Reading a minibinder interface with a bacterial SCP domain

A proline, the second of two in a row, sits in a loop of the target amid a site rich in arginines. The target is a bacterial SCP orthologue domain-containing protein from Actinomycetes, and the design facing it is a minibinder of 85 residues.

Target sequence: MARPRIDDAEGRAAVRAVTEASSPAAGGDTDAPPPRETLALAVRYTLQLLAETAPGRSVEVRVPPFGAVQLVEGVRHTRGTPPNVVELDAQTFLDIATGGLSWSQASQAGRVRASGSRSDLSALFPLELP

Starting binder sequence: DKMRLNLDPGIPVIVEAFEPLSEDFVTMNFTLDGLAMMAYIDENGNAKWWADGGKTAKDFTKRELKTIKKAIKVGHEVLVRDYLQ

Folding the sequences together gives this model.
Amino acid sequence: MARPRIDDAEGRAAVRAVTEASSPAAGGDTDAPPPRETLALAVRYTLQLLAETAPGRSVEVRVPPFGAVQLVEGVRHTRGTPPNVVELDAQTFLDIATGGLSWSQASQAGRVRASGSRSDLSALFPLELP
Amino acid sequence: DKMRLNLDPGIPVIVEAFEPLSEDFVTMNFTLDGLAMMAYIDENGNAKWWADGGKTAKDFTKRELKTIKKAIKVGHEVLVRDYLQ
Repeated sequence: MARPRIDDAEGRAAVRAVTEASSPAAGGDTDAPPPRETLALAVRYTLQLLAETAPGRSVEVRVPPFGAVQLVEGVRHTRGTPPNVVELDAQTFLDIATGGLSWSQASQAGRVRASGSRSDLSALFPLELP
Repeated sequence: DKMRLNLDPGIPVIVEAFEPLSEDFVTMNFTLDGLAMMAYIDENGNAKWWADGGKTAKDFTKRELKTIKKAIKVGHEVLVRDYLQ
């Protein structure tokens, strides 16, 4: 039971809705969390885009409880076993992916749980939403 | 696309996805009585799981924890049967 691919227009709309909900300038209510379904879709779409951008099996990115993907950094020597793991919460992941927070800032704040020599994914971010 | 598991009549479990991340692992996304859950399950049945809202094992009843374990067992059986080749 694999998920169907998330449509780019639908995925973009979900990401935009979550980022606008957390922004006072966009009229969002910063005290109200985004709808869980919209947040899940935004995370899953962003994971899908990331895996399409950097396909492979050398690094696993987990964004609990919504999803996880495998990525490859430096692909020629990569094996199918993922010794490298990155785990971050949904808001941190979306902030990094959209450019609202740098990888370095998130890491220094303890918001990225990363292990392994290839778990620095800073070069992949921010993503360009199509 | 969603699959309801009949594990405990008082605790609905709905599986939303199985995503094979590698040859040896699957991520299962499910809800436990509407609460978003994720489990990462290896081919040996070892699992780590997460609950929305940062809830951990101490935040669930024994009945709920048993249901989570049953859901993970189903996910492991699917991984072994349907995705390992």

All structures and binding outcomes here come from computation, not measurement. Each variant makes one change to the parent sequence, meaning the best design so far.

Q: What does A17W, a much larger side chain in the binder's first strand, do?

A: Computed binding goes up sharply, and this variant becomes the parent sequence. Alanine rests against target Arg3 alone, whereas tryptophan also reaches Ala2, Pro4 and Arg44. Its broad ring probably suits the flat surfaces of proline and arginine.

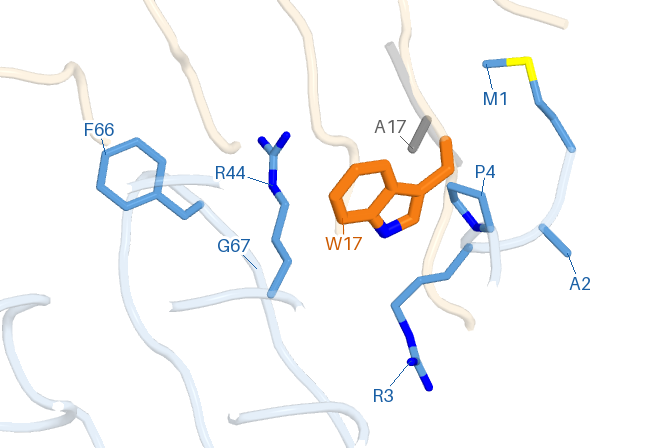
A17W with target Met1, Ala2, Arg3, Pro4 and Arg44, showing the old side chain in gray, the new in orange and the target in blue. Only one of the repeated predictions is pictured each time, with dashes for its possible hydrogen bonds; the text counts only contacts that most of the models share.

Q: How does A51G, in the fourth strand, fare?

A: Predicted affinity is much lower. Both residues only graze target Pro65, so contacts do not explain the loss. Glycine's flexibility may destabilize the strand.

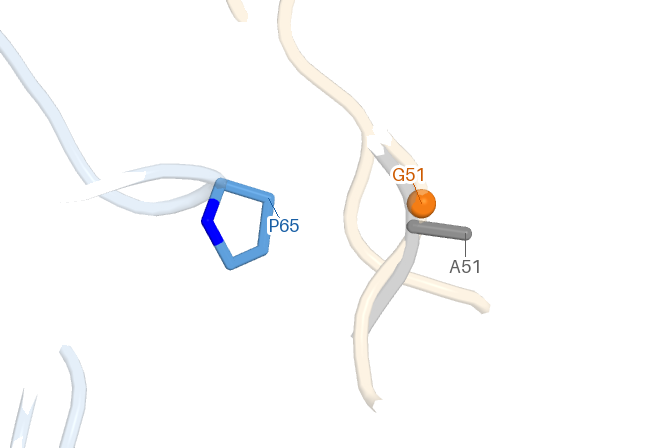
A51G beside target Pro65.

Q: What about a longer side chain there, with A51Q?

A: This is computed to be strongly unfavorable. Alanine's faint contact with target Pro65 gives way to a complex that cannot be modelled reliably. With glycine also faring poorly, the position may need something small that still restrains the backbone.

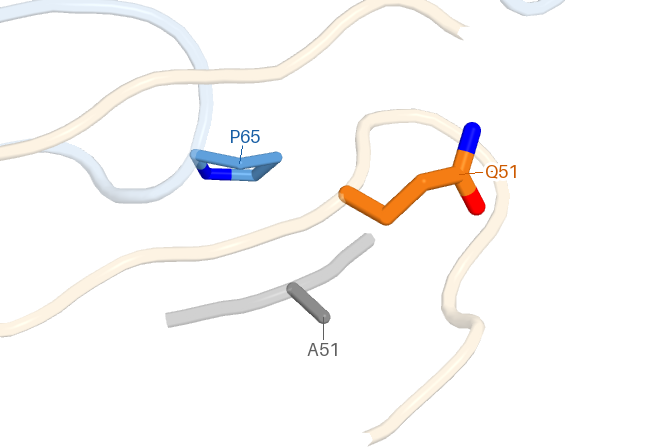
A51Q with target Pro65.

Q: What follows when W50Y exchanges aromatic rings in the fourth strand?

A: The modelled interface deteriorates. Tyrosine keeps the contacts with target Pro64 and Glu87 and adds a hydrogen bond to the latter, but binder Tyr40 loses its hold on target Glu60. The larger ring may support this patch better.

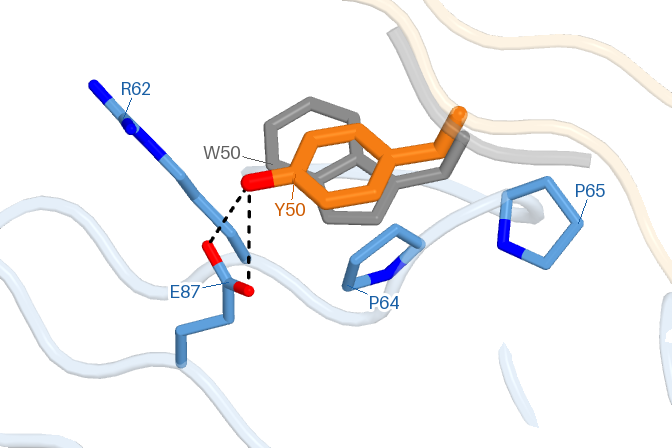
W50Y among target Arg62, Pro64, Pro65 and Glu87.

Q: Does T27V, which trades a hydroxyl for a methyl in the second strand, matter?

A: Computed binding is about the same, and the parent sequence keeps threonine. These similarly shaped residues both just brush target Ala68, which suggests that the hydroxyl contributes little.

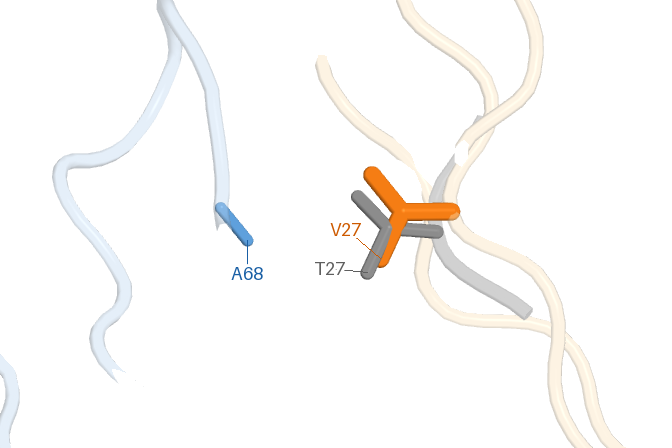
T27V next to target Ala68.

Q: What happens when D52Q removes a charge from the loop after the fourth strand?

A: The change is expected to hurt greatly. Aspartate forms a salt bridge with target Arg36 and lies against Pro65 and Phe66. The variant has no trustworthy placement, but glutamine's inability to form that bridge is a plausible cause.

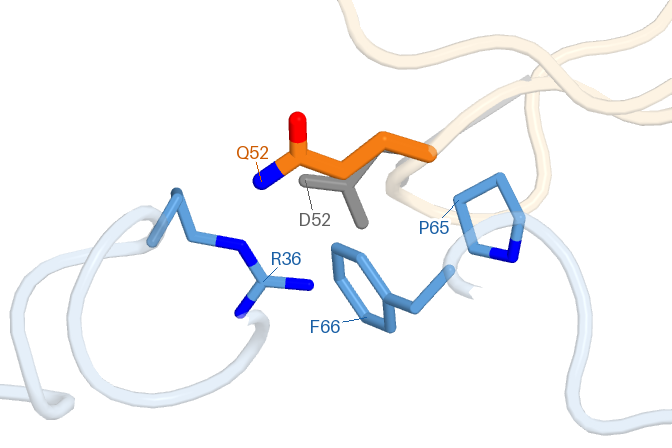
D52Q laid onto the earlier design's pose, with target Arg36, Pro65 and Phe66.

Q: How does F18I, from an aromatic to a branched side chain in the first strand, compare?

A: Predicted affinity is higher, so F18I joins A17W in the parent sequence. Both residues touch target Met1 and share a backbone hydrogen bond with it. Elsewhere, binder Ser22 and Glu23 gain hydrogen bonds to the target backbone at Gly80 and Thr78, while binder Trp17 leaves target Ala2 and Pro4. Isoleucine's preference for strands may help, since its own contacts do not explain the gain.

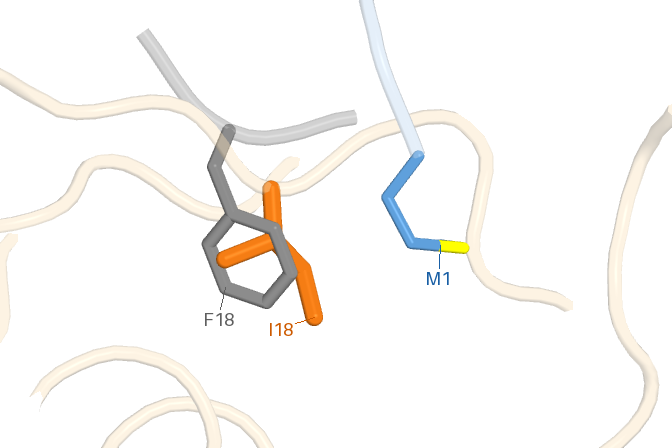
F18I against target Met1.

Q: What is the effect of M38R in the third strand?

A: Computed binding goes down steeply. Methionine nestles among target Arg62, Pro64, Pro65 and Gly67, and no dependable arrangement emerges for arginine. A positive charge probably fits poorly against the prolines and beside another arginine.

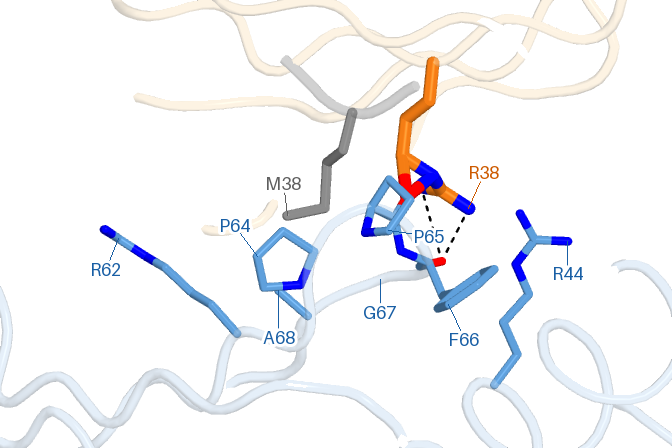
M38R with nearby target residues, including Arg62, Pro64, Pro65 and Gly67.

Q: And an arginine in the second strand, with F25R?

A: Predicted affinity hardly moves, and the change is not kept. Phenylalanine lies on target Gly80 and Thr81, while arginine only skims target Glu60. The ring's contacts appear dispensable.

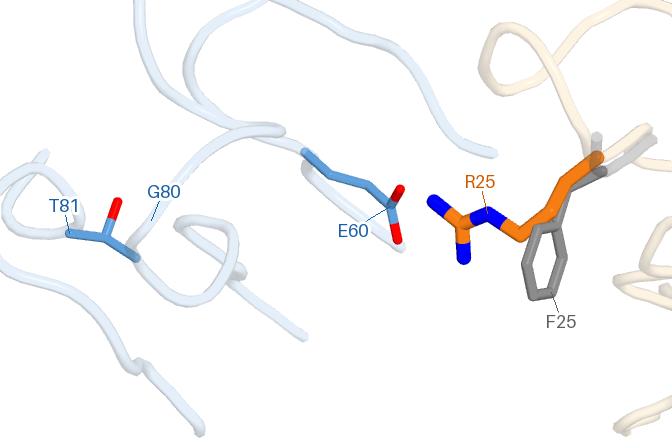
F25R with target Glu60, Gly80 and Thr81.

Q: What comes of a little more bulk in the third strand, with A36V?

A: The change is computed to be roughly neutral, so alanine stays. Either residue sits against target Pro65 and Phe66, suggesting room for valine but no reward for it.

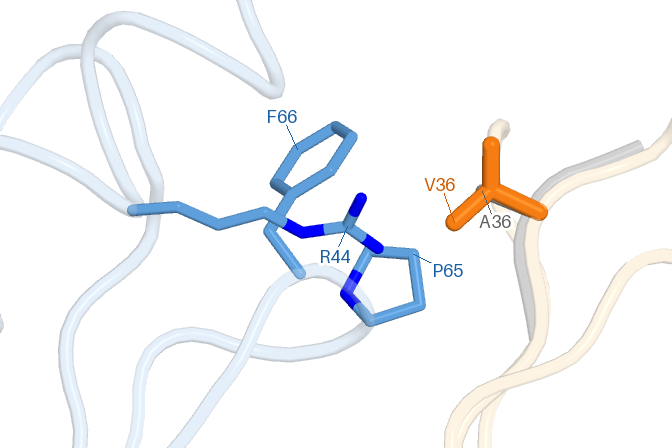
A36V near target Arg44, Pro65 and Phe66.

Q: How does Y40I, farther along the third strand, turn out?

A: Predicted affinity is lower. Tyrosine both touches and hydrogen bonds to target Glu60 and Arg62. Isoleucine retains only the packing with Arg62, and its lack of a polar tip probably accounts for some of the loss.

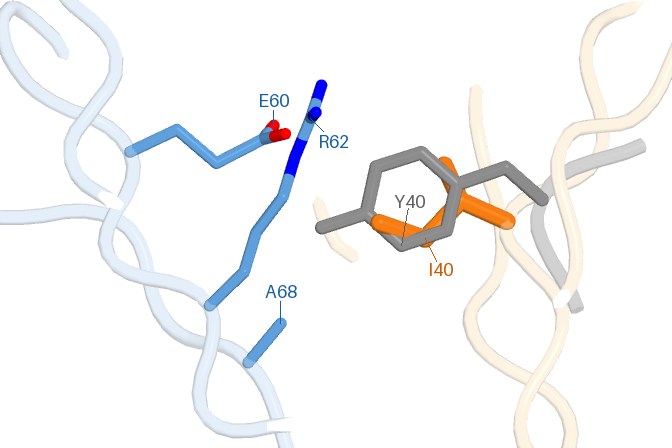
Y40I facing target Glu60, Arg62 and Ala68.

Q: What does T27L do in the second strand?

A: The modelled interface deteriorates badly. Threonine has no consistent target contact in this parent sequence, whereas leucine reaches target Gly67 and Ala68. Other contacts vanish, including the salt bridge from binder Asp24 to target Arg79. Since valine is tolerated, leucine's longer shape is a likelier cause than its hydrophobicity.

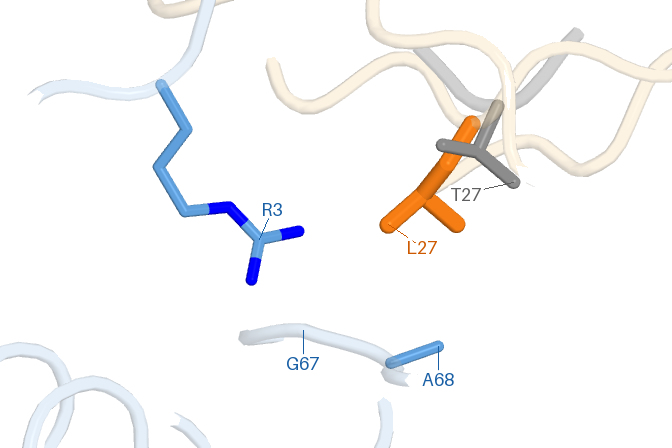
T27L with target Arg3, Gly67 and Ala68.

Q: How does a hydrophobic residue fare in the loop after the fourth strand, with D52L?

A: It is computed to be highly unfavorable. Leucine still meets target Pro65 and Phe66, but merely leans on Arg36 where aspartate forms a salt bridge. Together with D52Q, this points to a need for the negative charge.

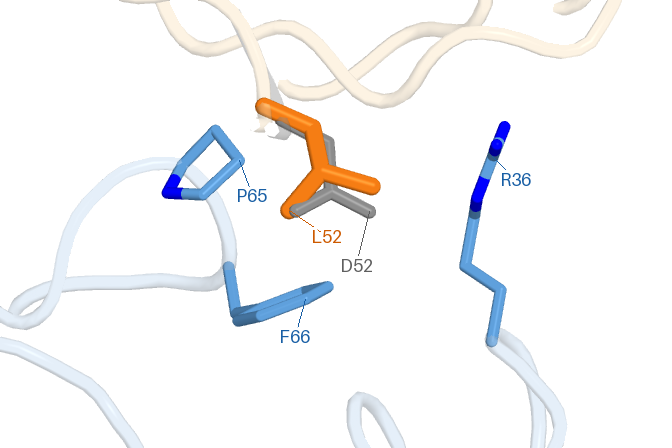
D52L beside target Arg36, Pro65 and Phe66.

Q: What results from E19N, a shorter, neutral residue in the first strand?

A: Computed binding goes far down. Glutamate packs against target Arg3 and pairs with its charge. With asparagine the binder shifts, leaving this residue in faint contact with target Glu60, Ala68, Val69 and Gln70, and binder Trp17 loses target Arg44. The salt bridge may help hold the strand in position.

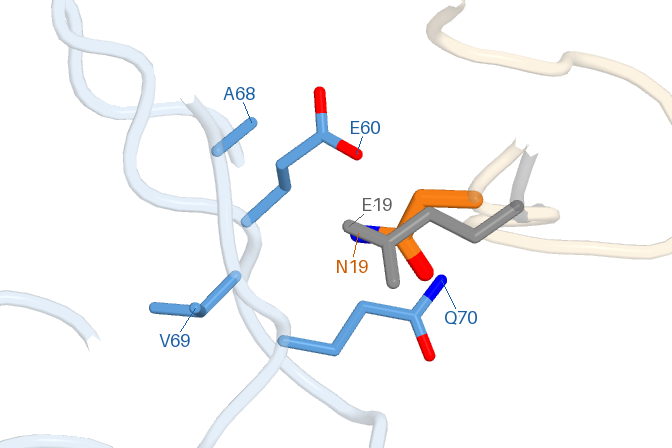
E19N with the old binder laid onto the new pose, near target Glu60, Ala68, Val69 and Gln70.

Q: What if Y40S puts a small hydroxyl-bearing residue in the third strand?

A: This is expected to hurt. Serine scarcely reaches target Arg62 and makes neither of tyrosine's hydrogen bonds to Glu60 and Arg62. Read alongside Y40I, it suggests that the position needs reach and a polar tip together.

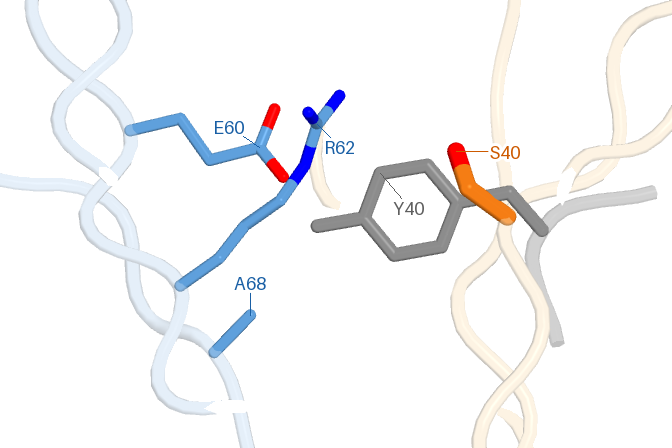
Y40S with target Glu60, Arg62 and Ala68.

Q: How does the fourth strand respond to W50K?

A: Predicted affinity is far lower. In this parent sequence, tryptophan covers target Arg62, Pro64 and Pro65. Of these, lysine keeps only Pro64, and although it gains a salt bridge to target Glu87, it also approaches the like charge of Arg113. As with tyrosine, a new polar bond seems a poor substitute for the large ring.

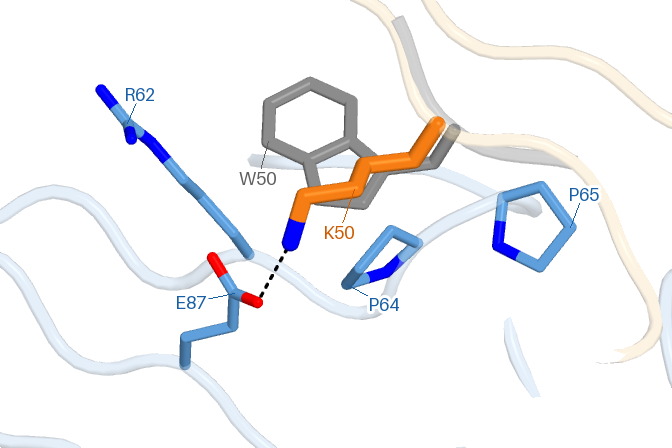
W50K among target Arg62, Pro64, Pro65 and Glu87.

Q: What does E16N, in the first strand, do?

A: Computed binding stays about level, and the parent sequence is retained. Glutamate's salt bridge to target Arg44 gives way to glancing contacts with Met1, Ala2 and Arg44. Binder Asn29 trades a hydrogen bond to the backbone of target Pro65 for one to Arg44, which may compensate.

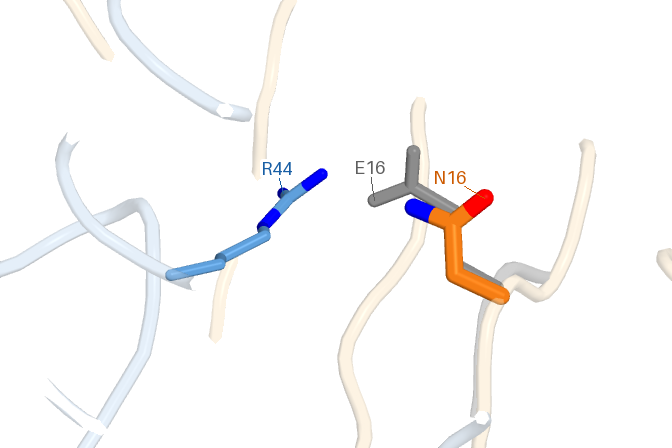
E16N beside target Arg44.

The best design overall carries A17W and F18I. Its predicted binding is far better than that of the start, and its interface is modelled with confidence.

Final binder sequence: DKMRLNLDPGIPVIVEWIEPLSEDFVTMNFTLDGLAMMAYIDENGNAKWWADGGKTAKDFTKRELKTIKKAIKVGHEVLVRDYLQ

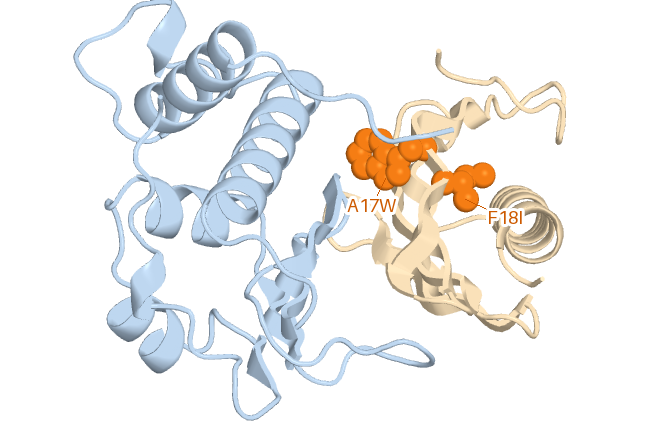
The whole final complex, with the target in pale blue, the binder in pale orange and the side chains that differ from the start as orange spheres.

The predictions favor a binder whose first strand meets the target's N-terminus, with a broad ring at position 17 against target Arg3 and Arg44, and isoleucine over phenylalanine at 18. Around target Pro64 and Pro65, they favor the binder's uncharged, flexible Met38 and large aromatic Trp50, with Tyr40 extending a hydroxyl toward target Glu60 and Arg62. Acidic side chains are preferred at binder positions 19 and 52, opposite target Arg3 and Arg36 respectively.

Binder positions 16, 25 and 36 tolerate the substitutions tried, while 27 suits compact threonine or valine and 51 suits alanine. In the binder, the predictions argue against positive charge at 38 or 50, smaller side chains at 40 or 50, neutral replacements at 19 or 52, leucine at 27, and glycine or glutamine at 51.